# A nanobody on a sea urchin CUB domain

The starting design is a nanobody that sits against the CUB domain of the bone morphogenetic protein 1 homolog from Strongylocentrotus purpuratus. Every structure and binding effect here is a model's informed guess, with nothing measured.

Target: CGGHIERESGTLQSPNYPDDYHPSKECVWLITMPANYTVGLSFQSFEIERHETCIYDYVEVRDGHEDTSPLIGRYCGYFIPDDIKSTGNKMMVTFVSDGSVNKGGFSADFFK

Starting nanobody: QVQLQESGGGLVQAGGSLRLSCAASGRGSNLNAMGWFRQAPGKEREFVTAIRTSDGSTNYADSVKGRFTISRDNAKNTAYLQMNSLKPEDTAVYYCAGRHGRLTEREDDYAYWGQGTQVTVSS

Numbering runs sequentially along each chain, without an antibody scheme. The nanobody's CDR3 spans the target's acidic Asp20, the strand ending at Phe46, and neighboring Glu47 and Tyr78. CDR1 reaches target Pro18 and Asp83, CDR2 meets target Asp19, and the N-terminus rests on target Phe79 and Ile80.

Each candidate makes swaps in the incumbent, the best nanobody so far, and is compared with it.

## CDR1, CDR3 and the target's strand

Q: Binder His100 packs against target Ser45 and Glu47, Asp108's backbone hydrogen-bonds to target Lys103, and Thr53 has no steady contact. Should we prioritize p.Thr53Trp + p.His100Phe + p.Asp108Glu?

A: No, predicted binding falls. Phe100 adds packing on target Phe46, but Glu108 loses its hold and Trp53 finds no partner. Binder Tyr112 also drops its bond to target Phe46. No single swap can be blamed.

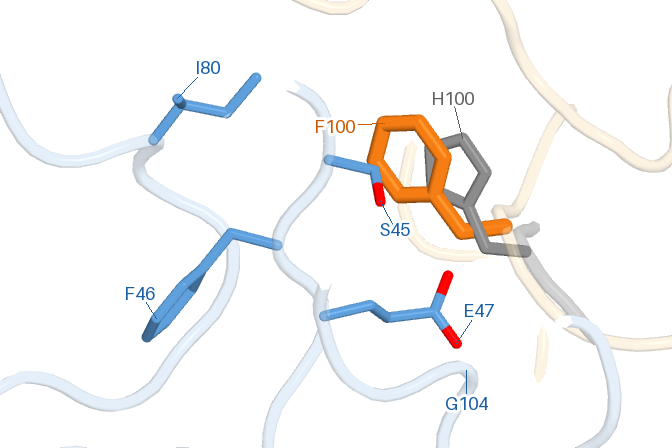
The p.His100Phe swap (old side chain gray, new orange) with target Ser45, Phe46 and Glu47 (blue). The close-ups each come from a single predicted structure, whose polar contacts are dashed; the discussion ignores those that don't recur across predictions.

Q: Binder Gly28 grazes target Gln44 and Ile80. After p.Gly28Val, does binding go down?

A: Yes, steeply in the prediction, and no reliable pose emerges. Glycine may allow a backbone turn or close approach that branched valine cannot.

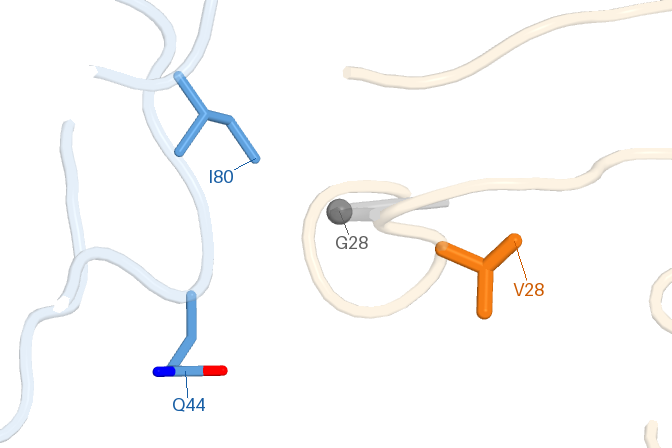
The p.Gly28Val swap, laid onto the incumbent's pose, beside target Gln44 and Ile80.

Q: Binder Asn32 hydrogen-bonds to target Pro18's backbone, while Arg106 brushes target Asn102. Is binding diminished by p.Asn32His + p.Arg106Val?

A: No, it is predicted to improve, and this becomes the incumbent. His32 keeps that bond, adds one to target Tyr17, and packs on both residues. Val106 makes no lasting contact. A polar ring plausibly suits this ring-lined patch, though neither swap is tested alone.

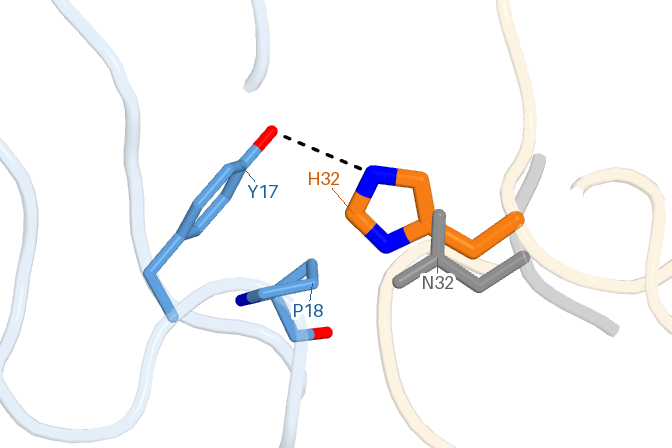
The p.Asn32His swap beside target Tyr17 and Pro18.

Q: Binder His100 still packs on target Ser45 and Glu47, and now bonds to Glu47 through both side chain and backbone. Does p.His100Phe alone deserve priority?

A: Yes, computed binding rises, and the swap is carried forward. Phe100 gives up the side-chain bond, keeps the backbone one, and extends its packing to target Gly104. Covering this surface apparently matters more than the polar contact. The first candidate's decline may therefore reflect its other swaps or its different background.

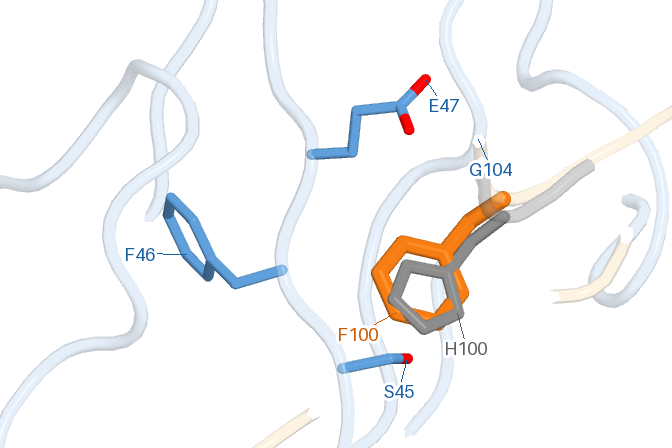
The p.His100Phe swap among target Ser45, Phe46, Glu47 and Gly104.

## The acidic loop and the Tyr78 flank

Q: Binder Gly28 lies near target Gln44 and Ile80, and Arg102 holds target Asp20 by a salt bridge, packing and a backbone bond. Does binding drop after p.Gly28Arg + p.Arg102Tyr?

A: Yes, the predicted drop is large, with no trustworthy pose. Losing the glycine is a suspect again, but a salt bridge is removed too.

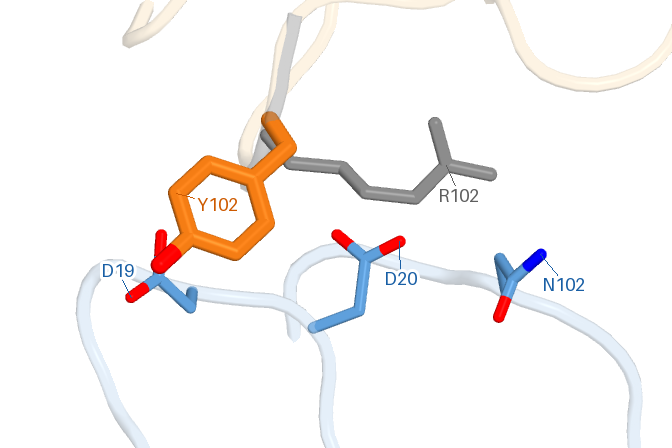
The p.Arg102Tyr swap, laid onto the incumbent's pose, near target Asp19 and Asp20.

Q: Binder His32 engages target Tyr17 and Pro18, and Arg52 pairs with target Asp19. Tyr112 packs on target Tyr78 and bonds to the backbones of that residue and Phe46. Is binding weakened by p.His32Leu + p.Arg52Tyr + p.Tyr112Asp?

A: Yes, greatly, according to the model, which cannot place the binder confidently. Leucine offers no side-chain hydrogen bond, tyrosine no positive charge, and aspartate brings negative charge near target Glu47. Any of these could contribute.

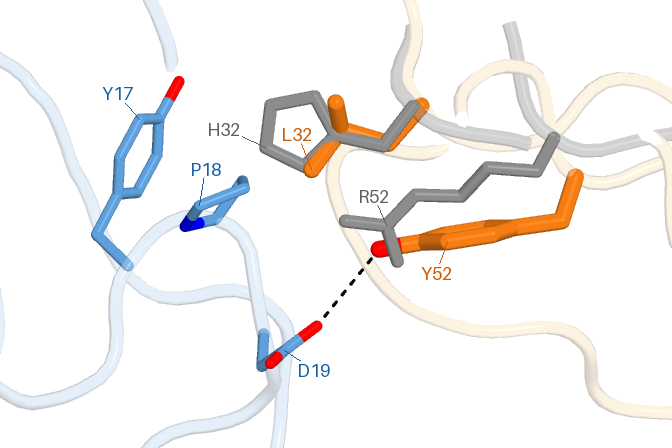
The p.His32Leu + p.Arg52Tyr swaps near target Tyr17, Pro18 and Asp19.

Q: Binder Ala111 nestles against target Glu47 and Tyr78. Should p.Ala111Gln be a priority?

A: No, expected binding falls sharply and the pose becomes uncertain. A space that fits a methyl group probably cannot take glutamine's longer side chain.

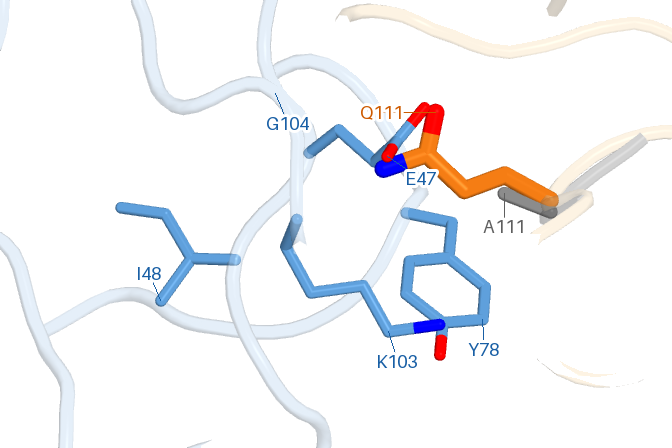
The p.Ala111Gln swap, laid onto the incumbent's pose, beside target Glu47 and Tyr78.

Q: Binder Arg102 forms its salt bridge and backbone bond with target Asp20. With p.Arg102Tyr alone, does binding go down?

A: Yes, predicted binding declines. Tyr102 packs on target Asp19 and Asp20 but makes neither polar contact, likely a poor trade beside two carboxylates. The decline is milder than with p.Gly28Arg included, which further implicates that swap.

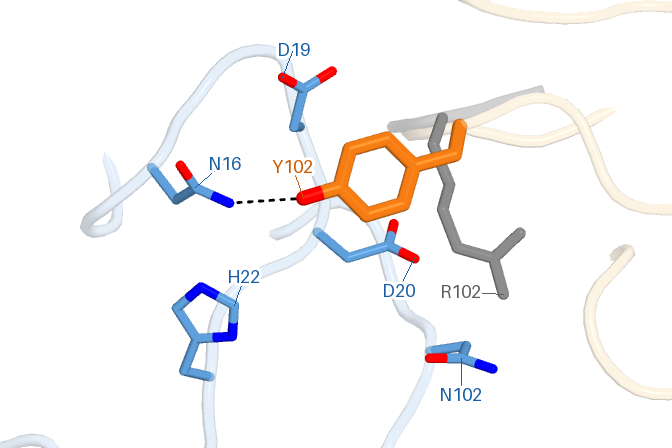
The p.Arg102Tyr swap beside target Asp19 and Asp20.

Q: Binder Arg99 and Arg102 both form salt bridges with target Asp20, and Arg99 also bonds to target Asn102's backbone. Is binding diminished by p.Arg99Trp + p.Arg102Ser?

A: Yes, severely in the prediction, with no dependable pose. Asp20 loses both positive partners, and tryptophan may crowd the site. Their separate costs remain unknown.

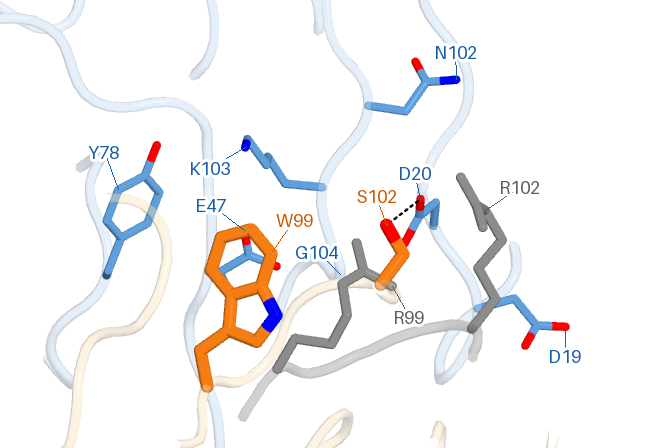
The p.Arg99Trp + p.Arg102Ser swaps near target Asp20, Glu47 and Asn102.

Q: Binder His32 rests on target Tyr17 and Pro18, Phe100 covers target Ser45, Glu47 and Gly104, and Gly101 skims the target's Pro18–Asp20 loop. Would we prioritize p.His32Tyr + p.Phe100Tyr + p.Gly101Asn?

A: No, modelled binding is far weaker, and no convincing pose appears. Each swap adds bulk, so crowding is plausible, though we cannot locate it.

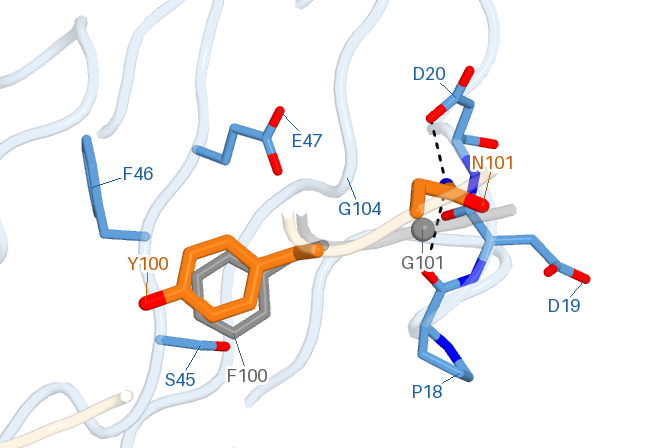
The p.Phe100Tyr + p.Gly101Asn swaps near target Asp20, Glu47 and Gly104.

Q: Binder Arg99 links target Asp20 and Asn102, while Tyr112 engages target Phe46 and Tyr78. After p.Arg99Gln + p.Tyr112Arg, does binding fall?

A: Yes, the computed loss is large, leaving the pose unresolved. Net charge is preserved, which suggests that the placement of the charge, the aromatic ring, or both matter.

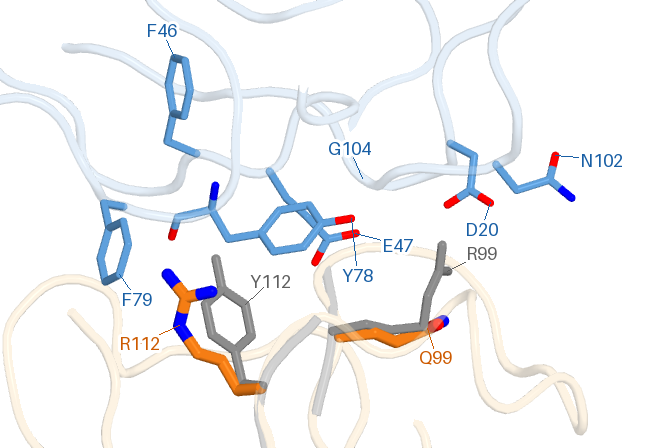
The p.Arg99Gln + p.Tyr112Arg swaps, laid onto the incumbent's pose, near target Asp20, Phe46 and Tyr78.

## The middle of CDR3

Q: Binder Gly101 lightly touches target Pro18, Asp19, Asp20 and Gly104. Is binding reduced by p.Gly101Ser?

A: No, predicted binding stays about level, and the incumbent remains. Ser101 bonds to target Asp20's side chain and backbone. However, binder Arg52 loses its salt bridge, Arg102 its backbone bond, and Phe100 its packing on target Gly104. Gains and losses seem to cancel.

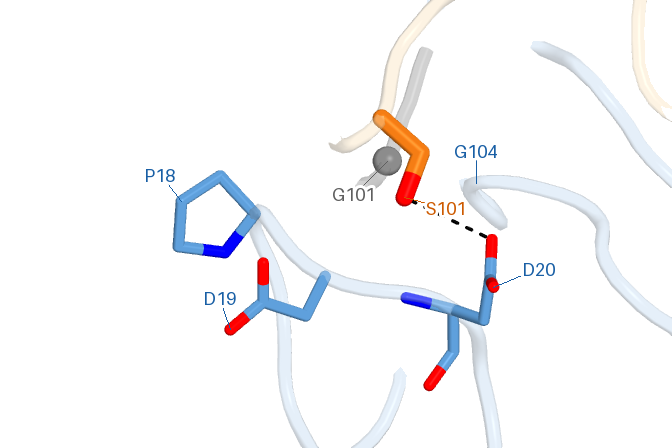
The p.Gly101Ser swap beside target Pro18, Asp19 and Asp20.

Q: Binder Phe100 packs on target Ser45, Glu47 and Gly104, while Leu103 has no regular partner. Should we favor p.Phe100His + p.Leu103Ile?

A: No, expected binding falls. His100 regains its side-chain bond to target Glu47 and adds a backbone bond to target Gly104, but binder Arg102 lets go of target Asp20. Ile103 stays clear of the target. The result fits the earlier preference for phenylalanine, although isoleucine might also shift the loop.

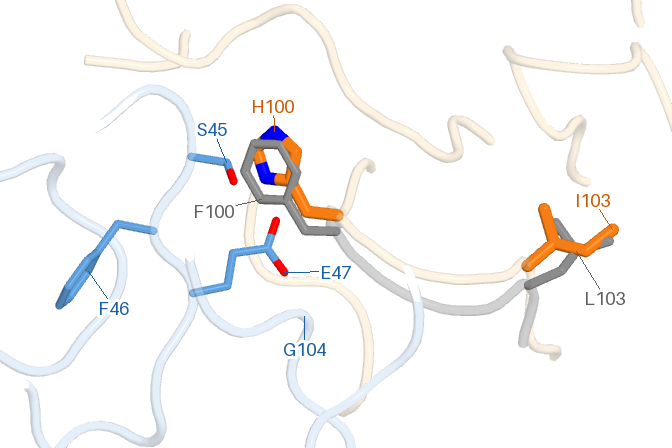
The p.Phe100His + p.Leu103Ile swaps with target Ser45, Glu47 and Gly104.

Q: Binder Arg102 holds target Asp20, Asp108's backbone bonds to target Lys103, and Tyr112 lies on target Tyr78. Does binding go down after p.Arg102Thr + p.Asp108Trp + p.Tyr112Ile?

A: Yes, by a wide predicted margin. Trp108 retains the backbone bond, but Thr102 only brushes the acidic loop and Ile112 has no steady contact. Loosening two sites together is the likely cause.

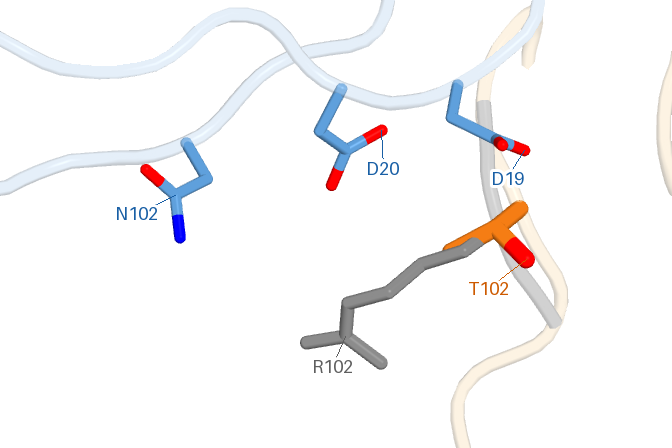
The p.Arg102Thr swap near target Asp19, Asp20 and Asn102.

## CDR1 and the two sides of CDR3

Q: Binder Gly28 still makes only glancing contact with target Gln44 and Ile80. Is binding diminished by p.Gly28Val in the present incumbent?

A: Yes, the model again predicts a large loss and finds no secure pose. Sparse contacts evidently need not mean room for a side chain.

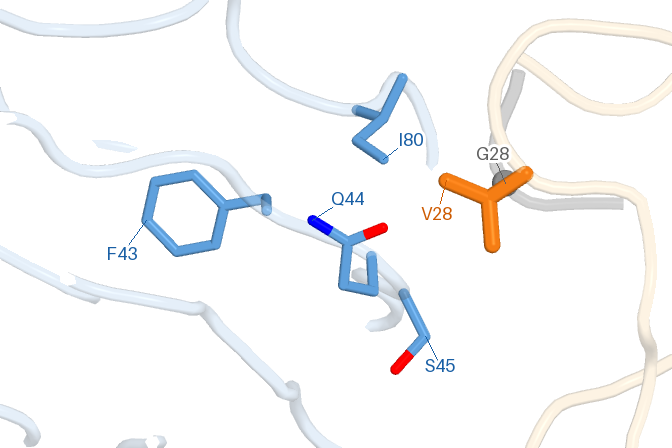
The p.Gly28Val swap, laid onto the incumbent's pose, near target Gln44 and Ile80.

Q: Binder Gly101 borders the target's acidic loop, Arg102 pairs with target Asp20, and Tyr112 contacts target Phe46 and Tyr78. Does p.Gly101Tyr + p.Arg102Lys + p.Tyr112Asn merit priority?

A: No, predicted binding drops steeply, without a credible pose. Lysine preserves the charge, but tyrosine may overfill glycine's place, and asparagine lacks the ring that packs on target Tyr78.

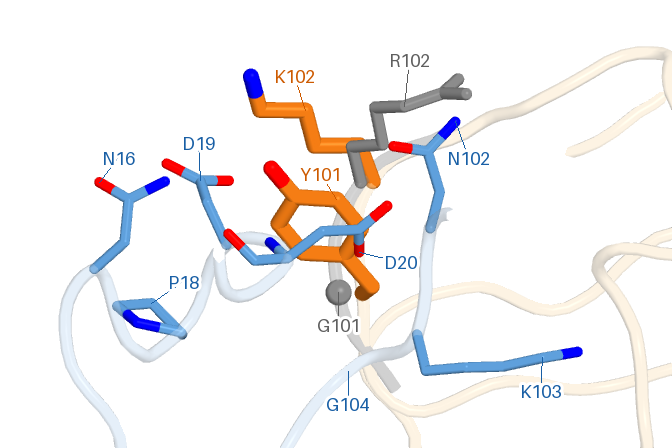
The p.Gly101Tyr + p.Arg102Lys swaps near target Pro18, Asp19 and Asp20.

Q: Binder Arg27 packs on target Ile80, pairs with Asp83, and bonds to the target's Phe43 and Pro81 backbones. Binder Arg102 holds target Asp20, and Tyr112 bonds to target Phe46 and Tyr78. After p.Arg27Lys + p.Arg102Ser + p.Tyr112Phe, does binding go down?

A: No, it goes up in the prediction, making this the incumbent. Lys27 keeps the packing and salt bridge but loses the backbone bonds. Ser102 hydrogen-bonds to target Asp19 and keeps the backbone bond to Asp20. Phe112 gives up its hydrogen bonds and packs on target Glu47 and Tyr78.

No swap earns sole credit, and the contacts do not fully explain the gain. They suggest that Tyr112's hydroxyl is dispensable, and that serine can serve at 102 while binder Arg99 remains.

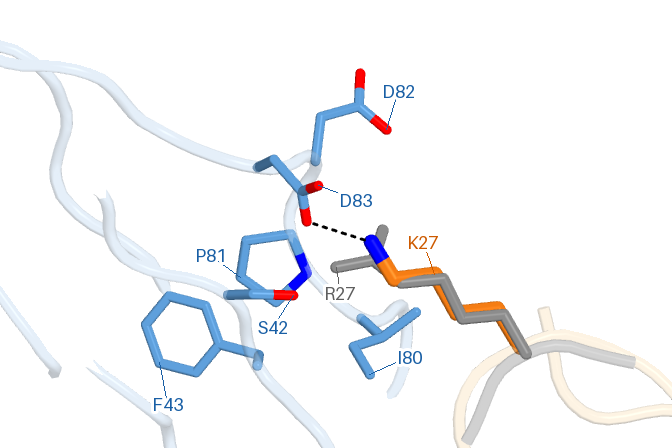
The p.Arg27Lys swap near target Phe43, Ile80, Pro81 and Asp83.

## The whole interface

The best design carries p.Arg27Lys + p.Asn32His + p.His100Phe + p.Arg102Ser + p.Arg106Val + p.Tyr112Phe. Its predicted binding is far better than the start's, with moderate confidence in the interface.

Final nanobody: QVQLQESGGGLVQAGGSLRLSCAASGKGSNLHAMGWFRQAPGKEREFVTAIRTSDGSTNYADSVKGRFTISRDNAKNTAYLQMNSLKPEDTAVYYCAGRFGSLTEVEDDYAFWGQGTQVTVSS

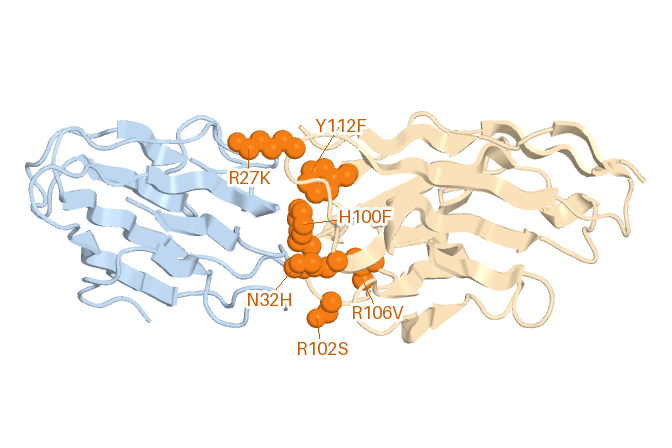
The final complex, with the target pale blue, the binder pale orange and changed side chains as orange spheres.

What does this target want? The predictions favor positive binder residues facing its aspartates: Lys27 at Asp83, Arg52 at Asp19 and Arg99 at Asp20. Binder position 102 appears to need polar contact with the acidic loop, from arginine or serine.

They also favor rings: binder His32 against target Tyr17 and Pro18, Phe100 over target Ser45 to Glu47, and an aromatic at 112 against target Tyr78. Of these, only the Phe100 preference rests on a single swap. Binder Gln1, Asp108 and Asp109 supply supporting contacts.

Finally, they favor keeping binder Gly28 and Ala111, with glycine or serine at 101. They argue against added bulk at those three positions and, less surely because other swaps came along, against removing Arg99's charge or the ring at 112.